# A nanobody on the aromatic face of cold shock protein A

The surface covered here belongs to probable cold shock protein A of Mycobacteriaceae. It is a patch of β-strands rich in aromatic side chains, bordered by polar loops. The binder is a nanobody. All structures and outcomes below are predictions, with no affinity measurements behind them.

Target: MAQGTVKWFNGEKGFGFIAPDSGDQDLFVHYSEIQGSGFKSLEENQRVQFEVGQGPKGPQATQVSAV

Starting nanobody: EVQLVESGGGLVQPGGSLRLSCAASGRTSSIQAEAWFRQAPGQEREFVAGILVLWEVTLYADSVRGRFTNSRDNSKNTLYLQMNSLRAEDTAVYYCAASRTYSLTWLVKPEYYDYWGQGTLVTVSS

Predicted structure:
Amino acid sequence: MAQGTVKWFNGEKGFGFIAPDSGDQDLFVHYSEIQGSGFKSLEENQRVQFEVGQGPKGPQATQVSAV
Amino acid sequence: EVQLVESGGGLVQPGGSLRLSCAASGRTSSIQAEAWFRQAPGQEREFVAGILVLWEVTLYADSVRGRFTNSRDNSKNTLYLQMNSLRAEDTAVYYCAASRTYSLTWLVKPEYYDYWGQGTLVTVSS
């Protein structure tokens, strides 16, 4: 699993972006990839772990959870 | 190759409005981020507004938020900056810039951008 920092998340739109610690390009994250129960949201500057998957618009973060 | 051409600059009174255009040509499908920067005499280039093209996510400098609107017509590969409630401190040469990658961390940094237009002058004066 990779780690990174949430740069932006919009709960109304249901997506955001994670900056990987690797320094690679920011990754899109859809709210459905956020692990856990309850309201699925991320906060700016939140630390997360994730896997890199492929989405319809290119690479995206999957299996996203707090670290 | 991508070429960027700005237009729409001019002289306007304080409180007035202008709309800038940035037409992109060439291999425009490679563009993932675009932005407006401005530079007043004796100043460094300052980030004004940026857009993540594929996601249509826009960001604004604090100094222009609420007054300027950044938008893109993807069918024309044209970026627009609607500038309302103009002030004397908005006087500058406005530049369009484009990058083949995107990063919300680097969007505000001029060195991030691969392509630049030649600029269009906006003068806000009585």

The target's strands contribute Lys7, Trp8, Phe15, Phe17, Ala19, Leu27, Phe28 and Pro59. Its loops add Lys13, the stretch Gly23–Asp24–Gln25–Asp26, Lys57 and Gly58.

Numbering runs sequentially along each chain, without an antibody scheme. Replacements are always in the nanobody, and the residues they contact are the target's. Each mutant is compared with the template, the best design so far.

## The CDR2 and CDR3 loops

The starting nanobody has no reliable docking position, so its contacts cannot be assigned. L52N+V57K exchanges two aliphatic CDR2 residues for an amide and a cation. The mutant ranks worse. Its placement is also uncertain, leaving no contacts to explain the result.

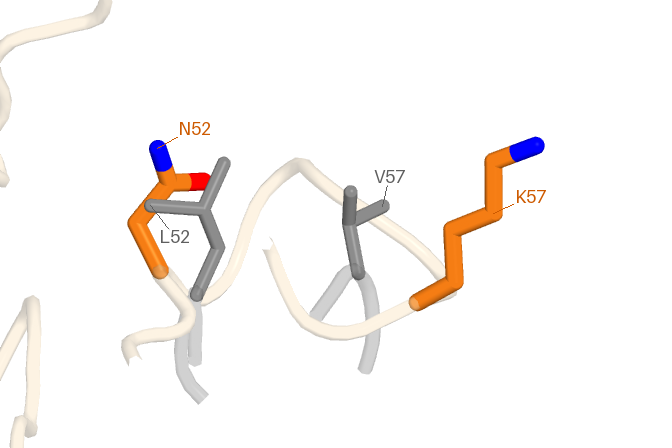
L52N+V57K, with the old binder laid onto the new pose and no target residue near enough to draw; close-ups show old side chains gray, new ones orange and target residues blue. These views use one predicted model apiece and draw its polar contacts as dashes; the discussion ignores those that don't recur across predictions.

L52I+L104G moves a side-chain branch in CDR2 and removes a side chain in CDR3, neither with known partners. Predicted affinity falls, and docking remains unresolved. Glycine offers less surface to bury and loosens a loop, which may contribute.

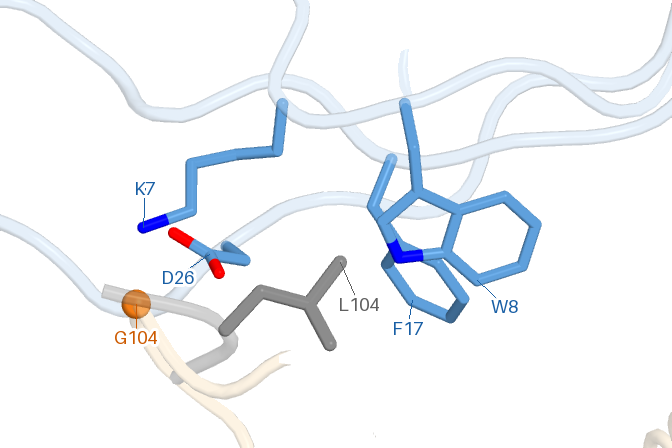
L104G near target Lys7, Trp8, Phe17 and Asp26.

Y102N+T105Y takes a ring from one CDR3 position and adds one at another, again without established contacts. This mutant also ranks worse. It finds no dependable orientation, so the cause is unclear.

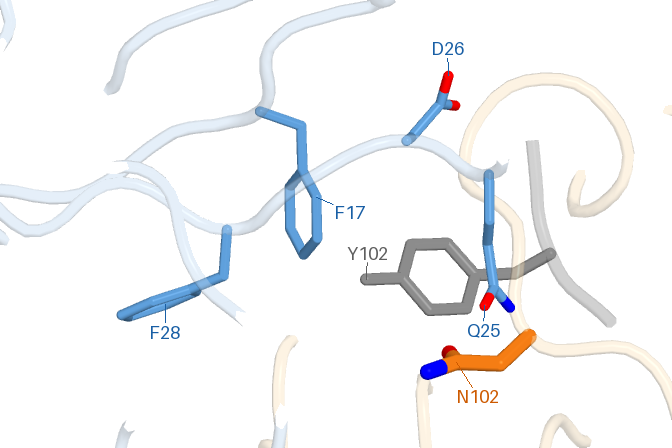
Y102N near target Phe17, Gln25, Asp26 and Phe28.

Y102W+L104Y puts larger aromatic side chains at two CDR3 positions whose partners are still undefined. The modelled interface improves greatly, and the mutant becomes the template. In a now well-defined complex, Trp102 lies against Phe17, Asp26, Leu27 and Phe28. Its backbone hydrogen-bonds to Gln25, and its side chain to the backbone of target Lys57. Tyr104 meets Lys7, Trp8 and Phe17, and its backbone bonds to Asp26. Broad rings probably suit this exposed aromatic face, though the two replacements cannot be credited separately.

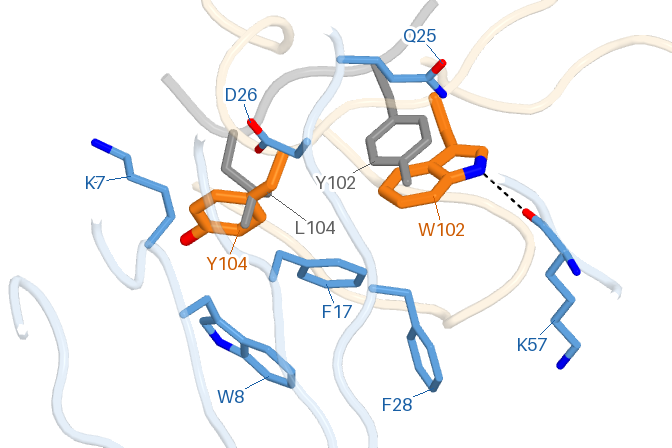
Y102W+L104Y among target Lys7, Trp8, Phe17, Gln25, Asp26, Phe28 and Lys57.

## Around target Phe17, Asp26 and Lys57

L54W+W102L+T105H+W106R alters both loops. In the template, Leu54 touches target Lys57, Trp102 spans Phe17 and Phe28, Thr105 hydrogen-bonds to Asp26, and Trp106 rests on Asp24 and Gln25. Predicted affinity falls sharply. Leu102 keeps Phe17 and Asp26 but misses Leu27 and Phe28, while His105 touches Lys7 instead of bonding to Asp26. The nanobody's Ser103 also loses its Asp26 bonds, and Val57 leaves Phe17. New hydrogen bonds, from the Trp54 backbone to Lys57 and from Arg106 to the Asp24 backbone, apparently cannot compensate.

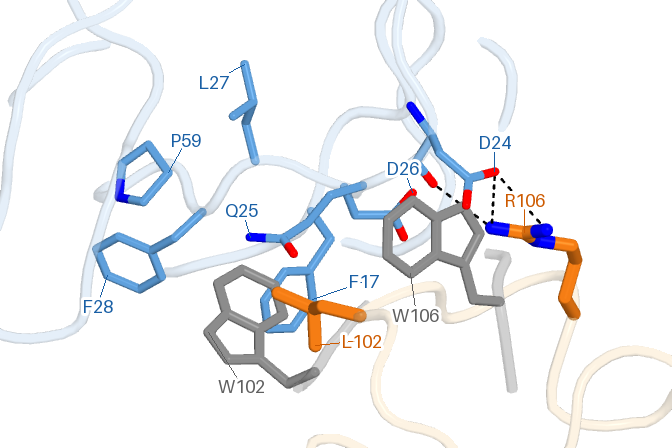
W102L+W106R beside target Phe17, Asp24 through Phe28, and Pro59.

L52G+L54I changes the leucines that touch Phe17 and target Lys57, respectively. The mutant ranks far worse and has no settled position. Stripping a nonpolar side chain from beside Phe17 is a plausible cost, but isoleucine's effect is not isolated.

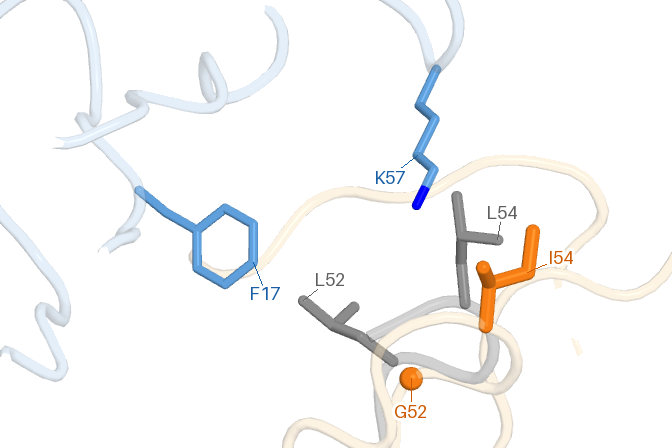
L52G+L54I laid onto the template's pose, with target Phe17 and Lys57.

E56Q+T105K replaces a glutamate that only grazes Lys13 and the threonine bonded to Asp26. The modelled interaction gets much weaker, and the docking becomes uncertain. Although lysine complements aspartate in charge, it may be too long to reproduce a short hydroxyl's bond, and target Lys7 is nearby.

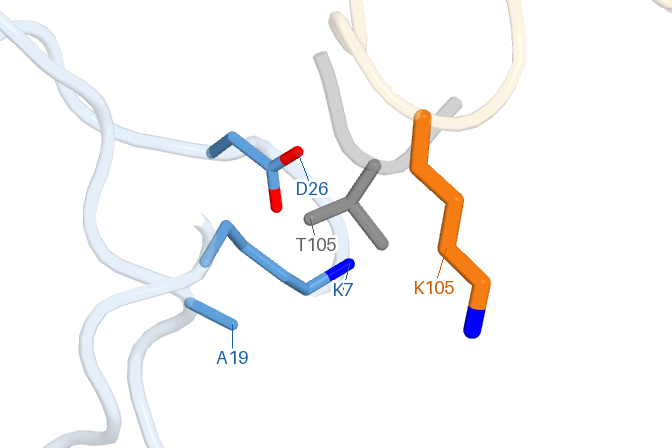
T105K near target Lys7, Ala19 and Asp26.

L52T+L54A+Y104E+T105E shortens the leucines at Phe17 and target Lys57, removes the ring against Lys7, Trp8 and Phe17, and replaces a hydroxyl bonded to Asp26. The modelled interface deteriorates severely, with no trustworthy arrangement left. Lost nonpolar contact and two carboxylates near Asp26 could both be responsible.

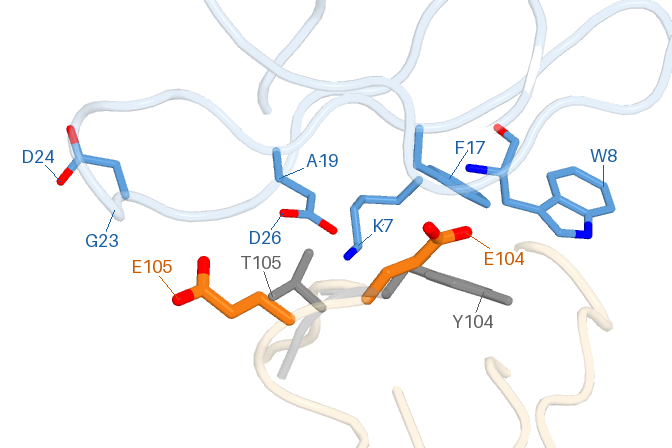
Y104E+T105E laid onto the template's pose, near target Lys7, Trp8, Phe17 and Asp26.

L54K+E56G+W102Y+T105I changes the contacts with target Lys57 and Lys13, the tryptophan across Phe17 and Phe28, and the threonine at Asp26. It ranks far worse and cannot be placed reliably. Tyr104 is still present, so that ring does not suffice here. Tyrosine's smaller reach at 102 and isoleucine's lack of a hydroxyl are possible reasons.

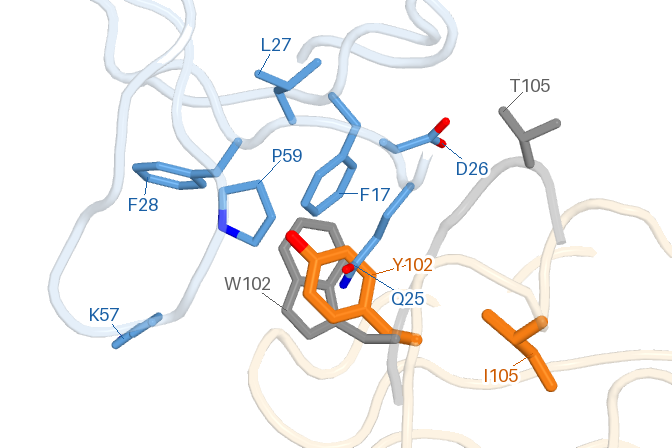
W102Y+T105I laid onto the template's pose, near target Phe17, Asp26, Phe28 and Lys57.

L54S+T101V replaces the leucine against target Lys57 and a threonine with no persistent partner. Predicted affinity rises, and both replacements enter the template. Ser54 still touches Lys57, suggesting that this loop contact needs little bulk. Val101, with a methyl in place of threonine's hydroxyl, now leans on Gln25 and may extend the buried surface.

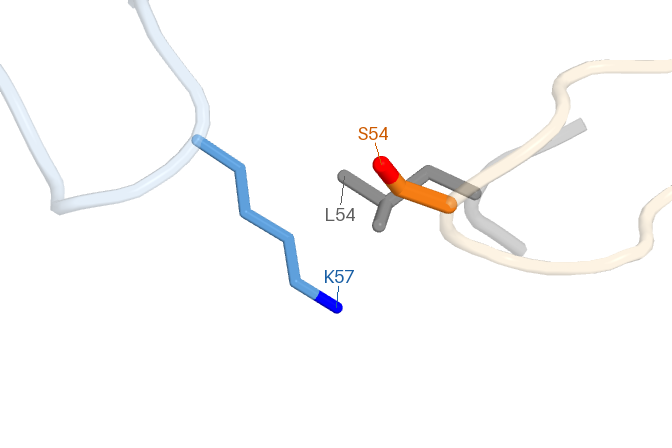
L54S beside target Lys57.

## The aromatic strands and their polar rim

L52E+V101I+Y104I+T105D affects Leu52 at Phe17, Val101 at Gln25, Tyr104 at Lys7, Trp8 and Phe17, and Thr105 at Asp26. The modelled interaction weakens greatly as the nanobody shifts. Glu52 and Ile101 keep their predecessors' partners, but Ile104 misses Trp8, and Asp105 trades the Asp26 bonds for a salt bridge with Lys7. The nanobody's Ser54 leaves Lys57, and its Trp55 moves off Phe15 and Phe17 toward target Gly55, Pro56 and Gly58. The salt bridge seems a poor exchange for these losses.

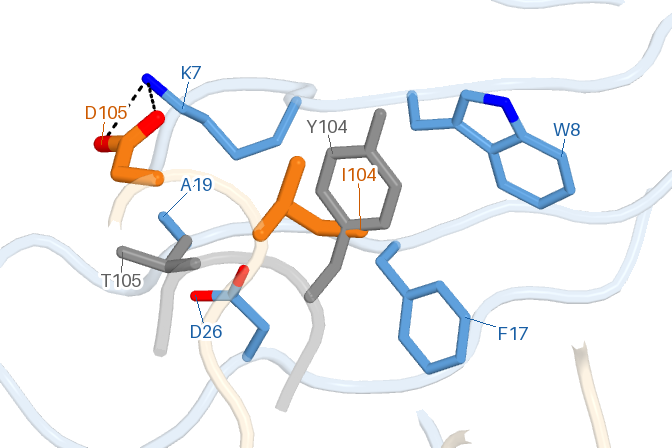
Y104I+T105D among target Lys7, Trp8, Phe17, Ala19 and Asp26.

V57Y+T105G enlarges the valine nestled against Trp8, Phe15 and Phe17 and removes the side chain bonded to Asp26. The mutant ranks far worse, without a credible docking position. Tyrosine may crowd a space that valine already fills, while glycine has no hydroxyl to offer.

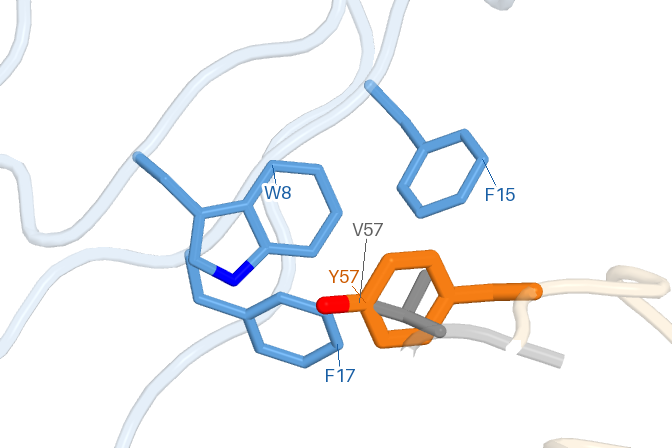
V57Y beside target Trp8, Phe15 and Phe17.

S54N+T105S makes small polar changes at the contacts with target Lys57 and Asp26. Predicted affinity is about the same, and the template stays. Asn54 bonds to Lys57 through its backbone, and Ser105 preserves both the backbone and side-chain bonds to Asp26. This suggests that the hydroxyl at 105 matters more than threonine's methyl.

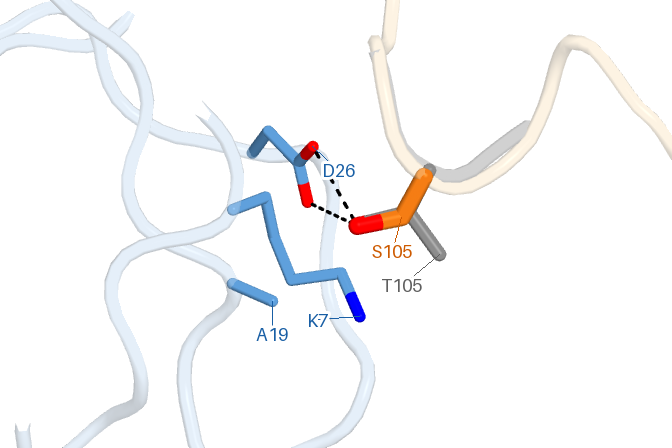
T105S near target Lys7, Ala19 and Asp26.

W55F+V57M+W102I+S103Y replaces Trp55, which covers Phe15, Phe17, Phe28 and target Lys57, along with Val57 at Trp8, Phe15 and Phe17. It also changes Trp102 at Phe17 and Phe28, and Ser103, which bonds to the side chain and backbone of Asp26. The modelled interface deteriorates sharply and loses definition. Removing the indole at 102 and putting a bulky ring at 103 are likely costs, though no replacement is isolated.

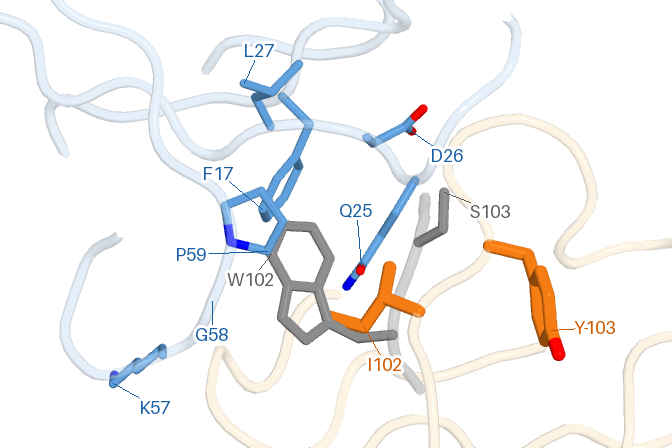
W102I+S103Y laid onto the template's pose, near target Phe17, Gln25, Asp26 and Lys57.

Y104V+W106Q removes the rings that meet Lys7, Trp8 and Phe17 on the strands and Gln25 on the rim. Predicted affinity falls steeply, and the nanobody's position becomes doubtful. Valine is nonpolar but probably too short to cover what tyrosine does, and glutamine lacks tryptophan's broad face.

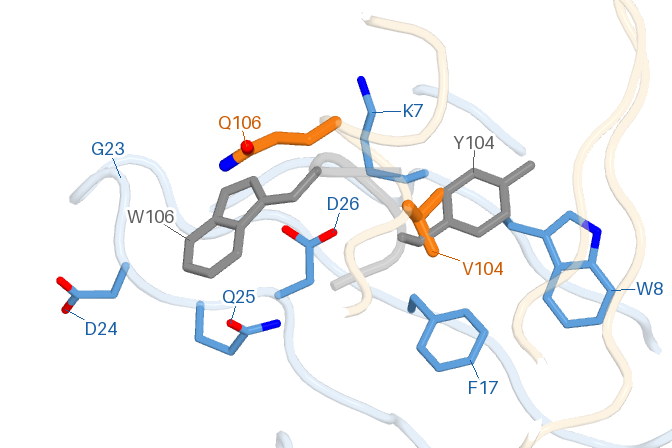
Y104V+W106Q near target Lys7, Trp8, Phe17 and Gly23 through Asp26.

V57L+W102L+Y104D+W106S lengthens the valine at Trp8, Phe15 and Phe17 and removes three CDR3 rings that together reach Trp8, Phe17, Phe28 and Gln25. The mutant ranks far worse, with no dependable contacts. It probably gives up too much aromatic surface, and it adds a negative charge near Asp26.

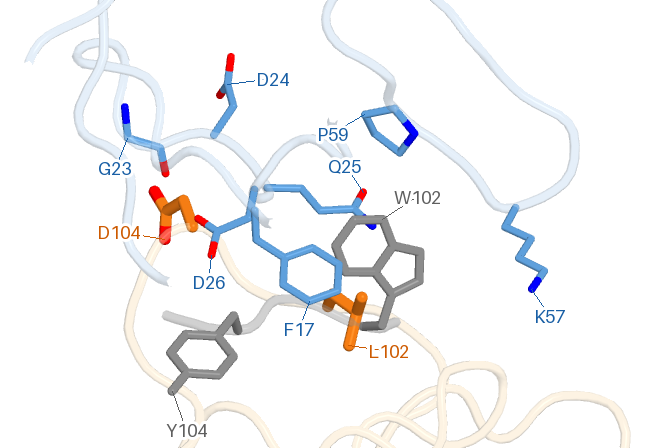
W102L+Y104D laid onto the template's pose, near target Phe17, Gln25, Asp26 and Lys57.

A33S+W55F+S99A+Y112K changes the ring against Phe15, Phe17, Phe28 and target Lys57, plus three residues with no lasting target contact. The modelled interaction gets stronger, and this mutant becomes the template. Phe55 keeps all of tryptophan's partners, and the nanobody's Ser103 gains a contact with Gln25. Phenylalanine thus appears sufficient at 55, so the earlier loss involving W55F probably arose from its companions. Ser33, Ala99 and Lys112 remain off the interface, and the contacts do not reveal which replacement helps.

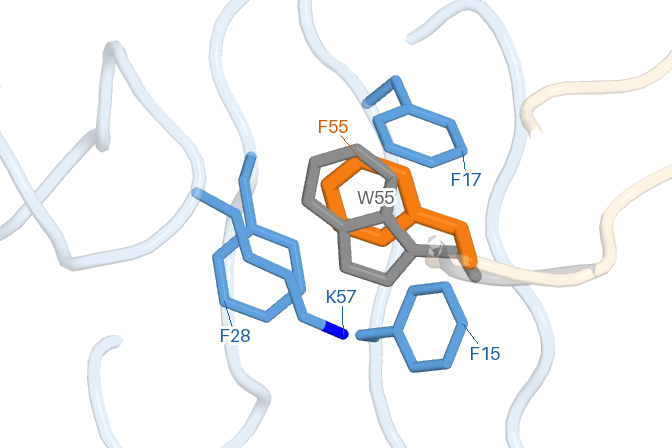
W55F against target Phe15, Phe17, Phe28 and Lys57.

## The whole interface

This last template is the best design overall. It ranks far better than the start, has a confidently predicted interface, and carries A33S+L54S+W55F+S99A+T101V+Y102W+L104Y+Y112K.

Final nanobody: EVQLVESGGGLVQPGGSLRLSCAASGRTSSIQSEAWFRQAPGQEREFVAGILVSFEVTLYADSVRGRFTNSRDNSKNTLYLQMNSLRAEDTAVYYCAAARVWSYTWLVKPEKYDYWGQGTLVTVSS

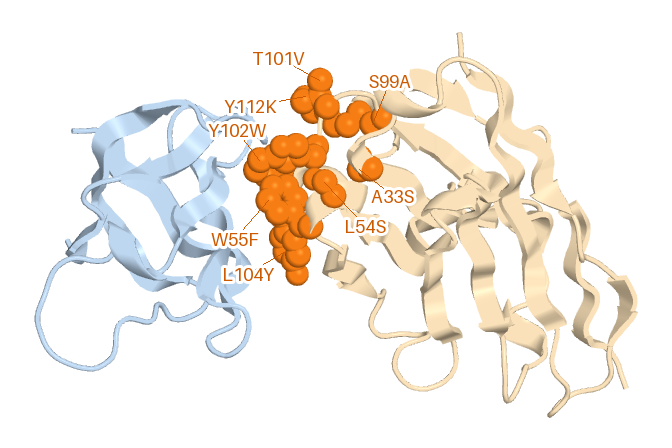
The final complex, with the target pale blue, the nanobody pale orange and side chains that differ from the start as orange spheres.

The predictions favor a binder that covers the target's Trp8, Phe15, Phe17 and Phe28 with large rings: tryptophan at 102, tyrosine at 104, and phenylalanine or tryptophan at 55. The nanobody's aliphatic Leu52 and Val57 fill in around them.

At the rim, the models favor small hydroxyl side chains for target Asp26, with serine at 103 and threonine or serine at 105, supported by backbone hydrogen bonds from CDR3. The binder's Val101 and Trp106 cover target Gln25, and serine or asparagine at 54 suffices beside target Lys57.

The changes to avoid are smaller side chains at 102 and 104, charge or loss of the hydroxyl at 105, and added bulk at 57 or 103. Each was tested only alongside other replacements, so these predicted preferences are firmer as a pattern than at any single position.